# Substitutions in a minibinder against a neprosin domain protein

The target is a Neprosin PEP catalytic domain-containing protein from Poaceae.

Target sequence: MDYKVVAMLICFLCASNDLSTVDAFGRMQTNETFLASPRSAPFVLPRRNKSQYKSKNDYHHFIFHYWIAGWRTTLSSHGARVKIGIWGSQGQCQSQESGASMYLYNSDQDDSSINLIQDGFHVLPDLYKNNDVHFFIRWMKDYYKSTGCYNLECPGFVPASGAALVPGQAVAPPSTYDRDDRYITISLHADPNTGDWVLYRDDLHKPSFLGHFPKELCPKLYGIAPGVGWIGFVYYQDRDQGGPAMGSGHFPEEGQRKAAYFKNIKLFDSKANVYDPSALARLVSAPRCYKVSEVLHARKDGYMFYYGGPASCMG

Starting binder sequence: MRRRRVFTIRVDEEAESPEAGILALIFASDRVLREYDAARDDDDDDDDADDDERELVEAFRAQIRALRR

Predicted complex (target, then binder):
Amino acid sequence: MDYKVVAMLICFLCASNDLSTVDAFGRMQTNETFLASPRSAPFVLPRRNKSQYKSKNDYHHFIFHYWIAGWRTTLSSHGARVKIGIWGSQGQCQSQESGASMYLYNSDQDDSSINLIQDGFHVLPDLYKNNDVHFFIRWMKDYYKSTGCYNLECPGFVPASGAALVPGQAVAPPSTYDRDDRYITISLHADPNTGDWVLYRDDLHKPSFLGHFPKELCPKLYGIAPGVGWIGFVYYQDRDQGGPAMGSGHFPEEGQRKAAYFKNIKLFDSKANVYDPSALARLVSAPRCYKVSEVLHARKDGYMFYYGGPASCMG
Amino acid sequence: MRRRRVFTIRVDEEAESPEAGILALIFASDRVLREYDAARDDDDDDDDADDDERELVEAFRAQIRALRR
């Protein structure tokens, strides 16, 4: 059977059905949806559904899942470089997201102010209106005042003129199971001279400047990142009856050309010299569905790990 | 005219560490808040929308605090 036909059927089941919703308390109720991301969509689940809660006990339960699998630093650093294997996903529902990224992170003690800068590759049909893999960046500087955005949707990231890779750009072709190994190497580090977080693509003939995040953009990441990590991730709503594949959709044990990976992991010091990571800690939020290997050290691949897990896992 | 929305945040109880659960919640909150804002009814009262958003944020904070213990 043609995979496009299967993918369309799966997506049709997720995106366009006015099925009963299920809250986290095990009760089913009919709510709306989504669909269609309202921002992109005329999928009108329409304003009537979202504005037409019935009766005085009328409210909607939104149940969602965000799962990660990866590794993080336990010591501060001034950025990272990593080769990311590029995997796509077919048939992903409109509101679902899957991807792989590195991130910089800091928060205050009560998490009232969280600073995050993220770059990577994802499939997010709600944003792009297709199931292609896109290069993305994302940042936030407060927890819920939505001070931040994807790509260039808001002021923040300053793209380089003529950059070899632009935030939001589709990336093709992706890796294929047990065949093609497609990847891009990205670095993000604090520039010793300006303090800005500079973004490069490093898998070309020489490092190619992509742009920067101004040093003031995320005040808790000014000059240094207490947390750096590398994760595969998925997002879906409970009513989707399972999430997308993470990475290749295959577990780490399958290894090269079969499982998704992060390879050649390096950290940056304050002078923008690279050094090997140490003291990494695991990040796995749904271990029944999504896994990581140990961090391995190989001559060609440097410090690296495999990650991933299947589509339609309920967590 | 305003209706209360109840957001239920689910963190897998089998997360291998509190940090994994916390980071997942942080990434989820941004996605959920984006979807909430995009789903907003144009005739929603700003005061009611602020109350709903505050309730959602407090739910995320409560979950994160629980994981940090």
């Amino acid at each position: 059977m043609d995979y496009k036909v299967v993918a369309m059927l799966i997506c049709f089941l997720c995106a366009s059905n006015d099925l009963s919703t299920v809250d986290a308390f095990g009760r089913m109720q009919t709510n709306e949806t989504f669909l269609a991301s309202p921002r992109s969509a005329p999928f009108v689940l329409p304003r009537r559904n979202k504005s037409q809660y019935k009766s005085k006990n009328d409210y909607h339960h939104f149940i969602f899942h965000y799962w990660i699998a990866g590794w993080r630093t336990t010591l501060s650093s001034h950025g990272a470089r990593v080769k990311i294997g590029i995997w796509g996903s077919q048939g992903q529902c409109q509101s679902q997201e899957s991807g792989a990224s590195m991130y910089l992170y800091n928060s205050d003690q009560d998490d009232s102010s969280i600073n995050l800068i993220q770059d990577g590759f994802h499939v997010l049909p709600d944003l792009y209106k297709n199931n292609d893999v896109h290069f993305f960046i994302r940042w936030m500087k407060d927890y819920y005042k939505s001070t931040g955005c994807y790509n260039l949707e808001c002021p923040g990231f300053v793209p380089a003129s003529g950059a070899a890779l632009v935030p939001g750009q589709a990336v093709a072709p992706p890796s294929t199971y047990d065949r093609d190994d497609r990847y891009i190497t990205i670095s993000l580090h604090a520039d010793p001279n300006t303090g800005d977080w500079v973004l490069y693509r490093d898998d070309l003939h020489k490092p190619s400047f992509l742009g920067h995040f101004p040093k003031e953009l995320c005040p808790k990441l000014y000059g240094i990142a207490p947390g750096v990590g590398w994760i595969g991730f998925v997002y879906y709503q409970d009513r989707d009856q399972g999430g997308p594949a993470m990475g290749s959709g295959h577990f780490p044990e399958e290894g090269q050309r079969k499982a998704a990976y992060f390879k050649n992991i390096k950290l940056f010091d304050s002078k923008a010299n690279v050094y090997d990571p140490s003291a990494l800690a695991r990040l796995v939020s749904a271990p029944r569905c999504y896994k990581v290997s140990e961090v391995l050290h190989a001559r060609k691949d440097g410090y690296m790990f495999y990650y991933g897990g299947p589509a339609s896992c309920m967590g | 005219m305003r209706r209360r929305r109840v957001f239920t945040i689910r963190v897998d109880e089998e997360a291998e560490s509190p940090e994994a659960g916390i980071l997942a919640l942080i990434f989820a909150s941004d996605r959920v808040l984006r979807e909430y804002d995009a789903a907003r009814d144009d005739d929603d009262d700003d005061d009611d929308a602020d109350d709903d958003e505050r309730e959602l944020v407090e739910a995320f904070r409560a979950q994160i605090r629980a994981l940090r213990r």

Every structure here is predicted, and every verdict on binding is computed from those models rather than measured.

1. The first candidate is I26F, in the binder's first helix, where the isoleucine rests against target Y105 and I114. It yields a binder predicted to grip less firmly than the starting design, which remains the incumbent. The phenylalanine keeps target I114 but trades Y105 for Y143, the pose shifts, and binder F27 loses touch with target Y103. The ring probably cannot fit without disturbing its neighbours.

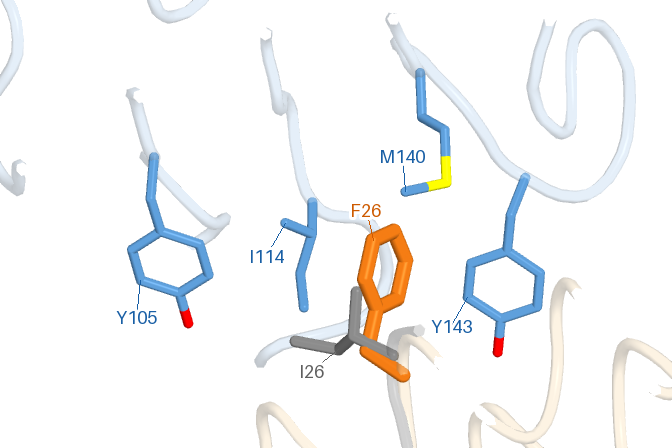
I26F, with the old side chain in gray, the new one in orange, and target Y105, I114, M140 and Y143 in blue. Each close-up shows one of several predicted models, with close polar atoms joined by dashes; the text counts only contacts that most of the models share.

2. R40K alters a binder loop residue with no lasting contact to the target. The binder with this substitution is expected to bind about as avidly as the incumbent, which stays. The lysine finds no partner either, and keeping the same charge away from the interface seems to matter little.

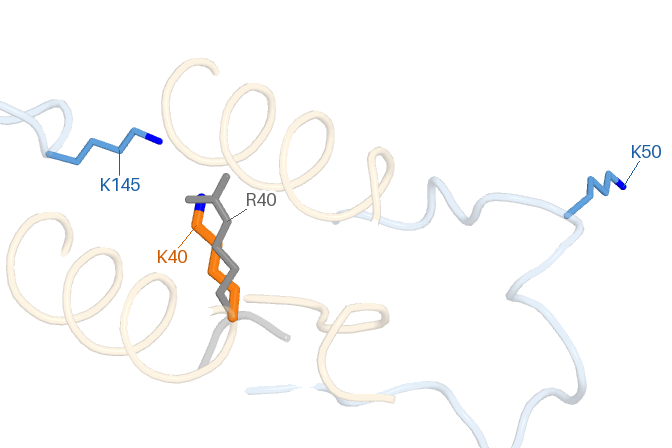
R40K, shown with target K50 and K145.

3. F7I and Y36L come together. F7, on the binder's strand, lies against target F62, while Y36, in the first helix, has no regular partner. Predicted binding improves, and this candidate becomes the incumbent. In a shifted pose, I7 meets target F43 and F64, and L36 remains free of the target. A β-branched hydrophobe suits both a strand and these aromatic neighbours, but neither substitution is tested alone, so the credit cannot be assigned.

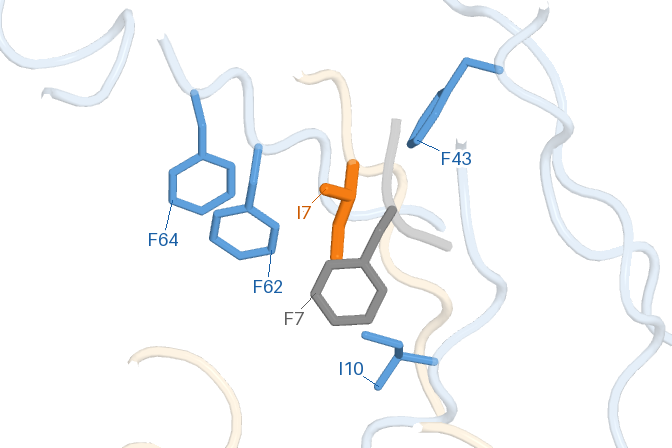
F7I, with the old binder laid onto the new pose beside target F43, F62 and F64.

4. E53R reverses a charge in the binder's second helix, where the glutamate forms a salt bridge with target K145. The resulting binder is modelled to grip more firmly and takes over as incumbent. The arginine hydrogen-bonds to the backbone of target Y144, and as the pose adjusts, binder A24, R31 and L33 pick up target I68, L124 and Y144, respectively. A long donor reaching the backbone may seat the helices better than the ion pair does.

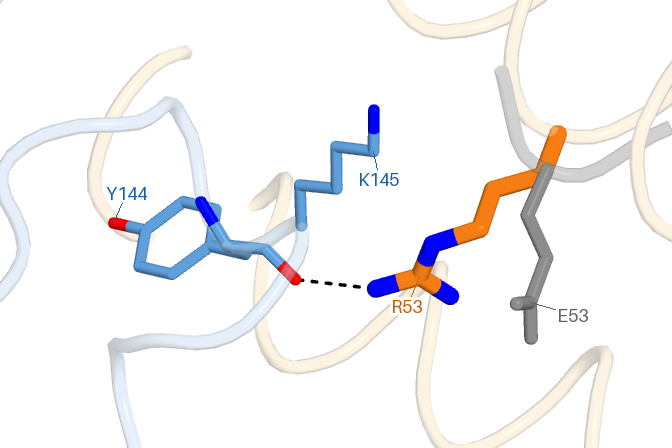
E53R, shown with target Y144 and K145.

5. This candidate pairs V11F with E35F. Binder loop residue V11 only grazes target R39, Y66, W67 and S285, while E35, in the first helix, touches target F64 and hydrogen-bonds to Q237. It is expected to bind about as avidly as the incumbent and is not kept. F11 still only brushes the surface, whereas F35 lies against target F62, F64 and Q237. The added aromatic contact may just repay the lost hydrogen bond, or the two substitutions may offset each other.

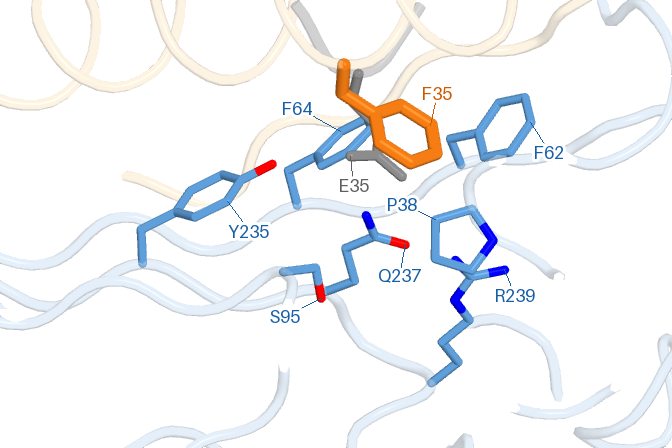
E35F, shown with target F62, F64, Y235 and Q237.

6. Next are R10L and R34E. Binder R10, just past the strand, pairs its backbone with target F64 and Y66 and leans on H65 and W67. R34, in the first helix, touches target Y150, hydrogen-bonds to the G148 backbone and forms a salt bridge with E153. Computed binding suffers, and the incumbent stands. In a shifted pose, L10 gains target I63 but gives up W67 and Y66. E34 pairs with target R138 yet sits near the negative E153. Either that repulsion or the reduced backbone pairing could be responsible.

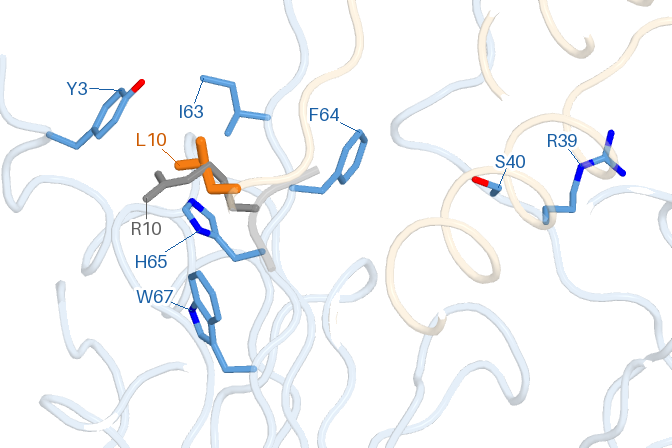
R10L, shown with target I63, F64, H65 and W67.

7. E14Q changes a binder loop residue that forms an ion pair with target R288, and A24I enlarges a first-helix residue that touches target I68. Together they yield a binder predicted to grip less firmly than the incumbent, so both are dropped. Q14 hydrogen-bonds to target R288 and touches P287, while I24 meets target Y66 and S285 in a shifted pose. The missing charge may cost something, as may extra bulk beneath the helix.

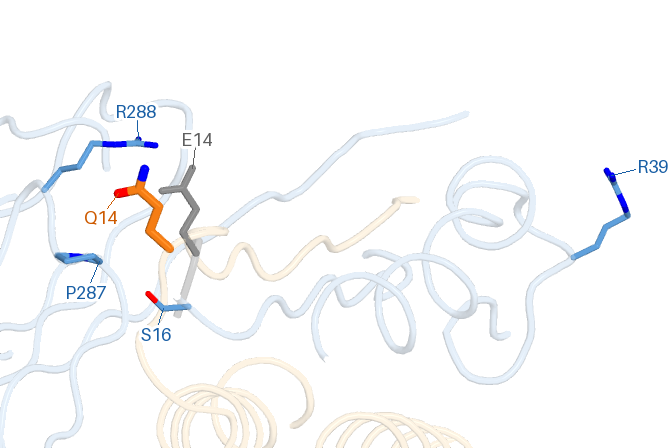
E14Q, shown with target P287 and R288.

8. R53Y replaces the binder arginine that hydrogen-bonds to the backbone of target Y144. This binder is expected to bind less avidly than the incumbent, and the arginine stays. The tyrosine makes no lasting contact, and binder D48 loses its salt bridge with target R48. Arginine's advantage over both glutamate and tyrosine plausibly lies in its flexible reach to that backbone.

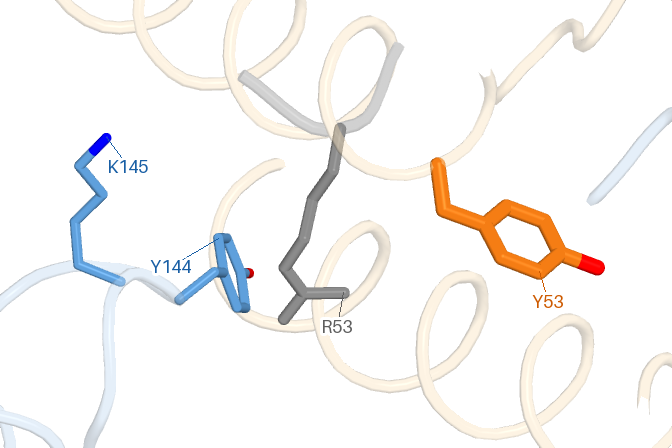
R53Y, shown with target Y144 and K145.

9. V6H comes with V32A. On the binder's strand, V6 touches target V44, Y59 and H61 and pairs its backbone with H60 and F62; in the first helix, V32 rests on target F64. Modelled binding suffers, leaving the incumbent in place. H6 preserves the valine's contacts, but A32 no longer reaches the target, and the pose moves. Lost hydrophobic contact with target F64 is a reasonable explanation, although the histidine may contribute.

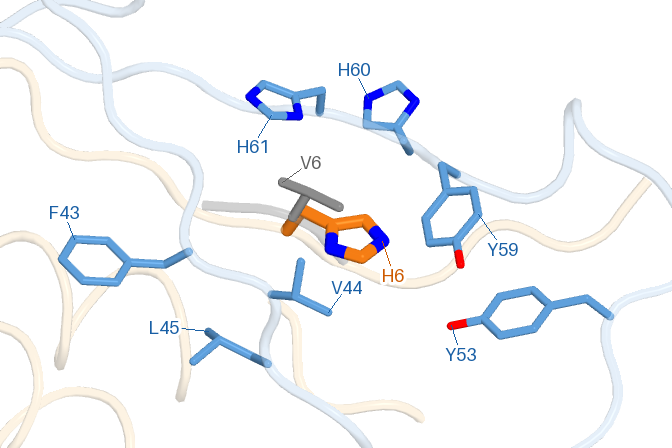
V6H, shown with target V44, Y59, H60 and H61.

10. E35F returns, now with E13P. Binder loop residue E13 touches target W67 and A286 and makes a backbone hydrogen bond with S285, while E35 still engages target F64 and Q237. The pair yields a binder predicted to grip more firmly, and it becomes the incumbent. F35 again lies against target F62, F64 and Q237. P13 has no regular partner, but binder V11 now engages target R39 and S40, and D12 takes up target W67. Since E35F gives no gain alongside V11F, the proline may help by reshaping the loop, though neither substitution is isolated.

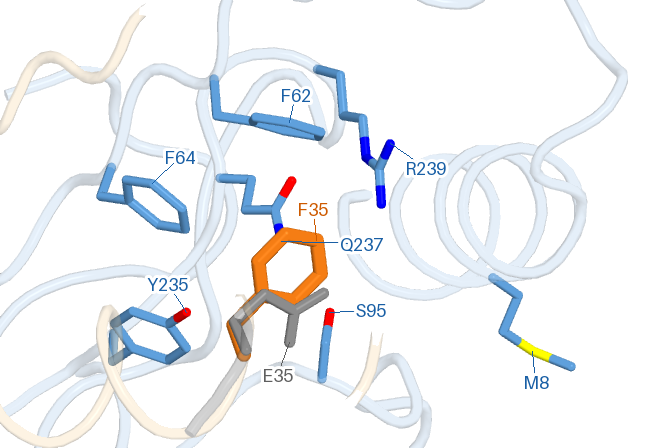
E35F in candidate 10, shown with target F62, F64, Y235 and Q237.

11. E14D shortens the binder loop residue that touches target P287 and pairs with R288. This binder is expected to bind about as avidly as the incumbent, which is retained. Aspartate keeps both contacts, suggesting that either acid can serve here.

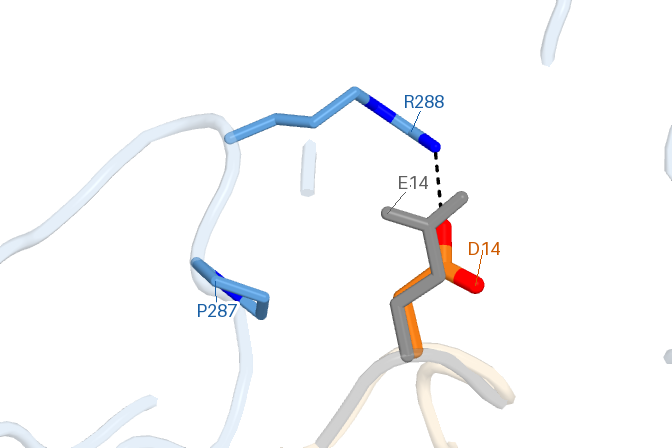
E14D, shown with target P287 and R288.

12. V6I is combined with A28I. Binder V6 now touches target P42, Y59 and H61 alongside its backbone pairing, and A28, in the first helix, sits against target Y66. Predicted binding suffers badly, and the incumbent stays. I6 holds the backbone pairing and target H61, while I28 presses against target F64, H65, Y66 and Y235. Those extra contacts may reflect crowding by a branched side chain, but this pair alone cannot settle the cause.

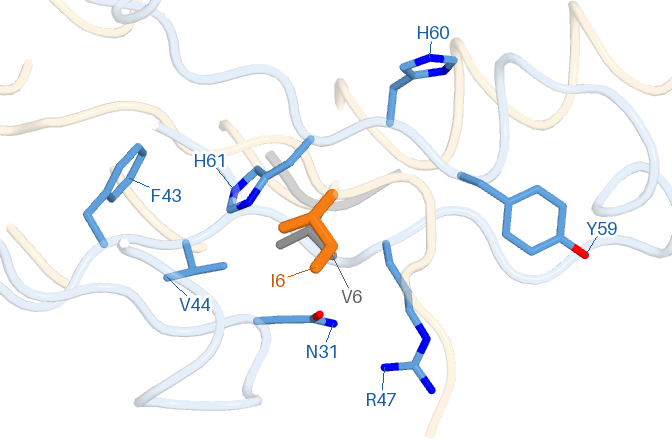
V6I, shown with target V44, Y59, H60 and H61.

13. A28Q and D30A both lie in the binder's first helix. A28 touches target Y66, and D30 touches target Y144 and forms a salt bridge with R138. The resulting binder is modelled to grip about as firmly as the incumbent and is not adopted. Q28 stays on target Y66, and A30 keeps Y144 but loses R138, which now hydrogen-bonds to the backbone of binder F27. Position 28 apparently has room for a flexible side chain, and the salt bridge seems dispensable, unless the two effects cancel.

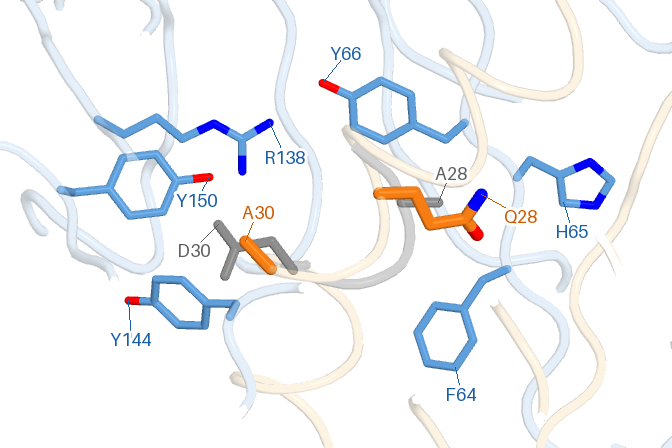
D30A and A28Q, shown with target Y66, R138 and Y144.

14. V6I is now tried alone, at the strand position touching target P42, Y59 and H61. This binder is expected to bind about as avidly as the incumbent, which remains. The isoleucine keeps target Y59 and H61 and the backbone bonds to H60 and F62. That points to A28I as the main liability in candidate 12. With glutamine apparently tolerated there, β-branching is a likelier cause than size alone.

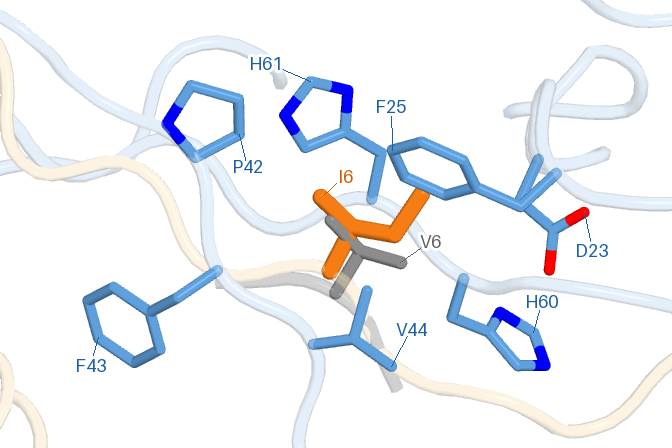
V6I alone, shown with target P42, V44, H60 and H61.

The best design overall is candidate 10, which carries F7I, E13P, E35F, Y36L and E53R. It is predicted to bind far better than the starting design, with a confidently modelled interface.

Final binder sequence: MRRRRVITIRVDPEAESPEAGILALIFASDRVLRFLDAARDDDDDDDDADDDRRELVEAFRAQIRALRR

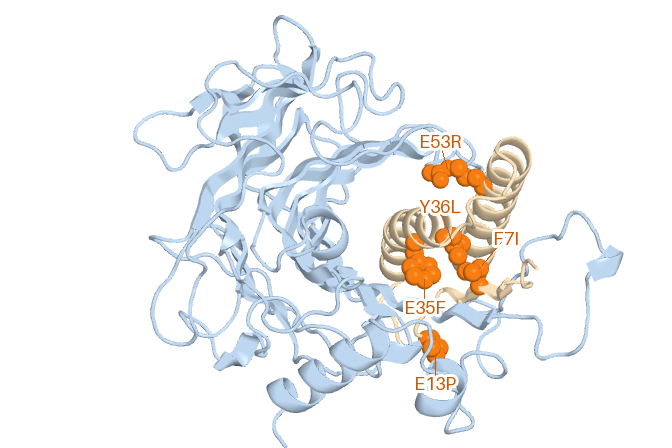
The whole final complex, with the target in pale blue, the binder in pale orange and the side chains that differ from the start as orange spheres.

The predictions favor a binder strand that pairs with target H60 to F64 and with F43 and L45, carrying valine or isoleucine at position 6 and isoleucine at 7. In the following loop they favor keeping R10 and an acid at 14 facing target R288, and they accommodate proline at 13.

Along the first helix, binder L23 and F27 lie against the target's tyrosine-rich surface, though neither is varied. The favored arrangement around them is isoleucine at 26, alanines at 24 and 28, and hydrophobic V32 and F35 over target F64, with binder R31 and R34 paired to target E97 and E153. In the second helix, the models prefer arginine at 53, reaching the backbone of target Y144.

They argue against phenylalanine at 26, glutamate or tyrosine at 53 and, by inference, isoleucine at 28. The pairs R10L with R34E, E14Q with A24I, and V6H with V32A are also predicted to weaken binding, although the responsible member of each is unresolved.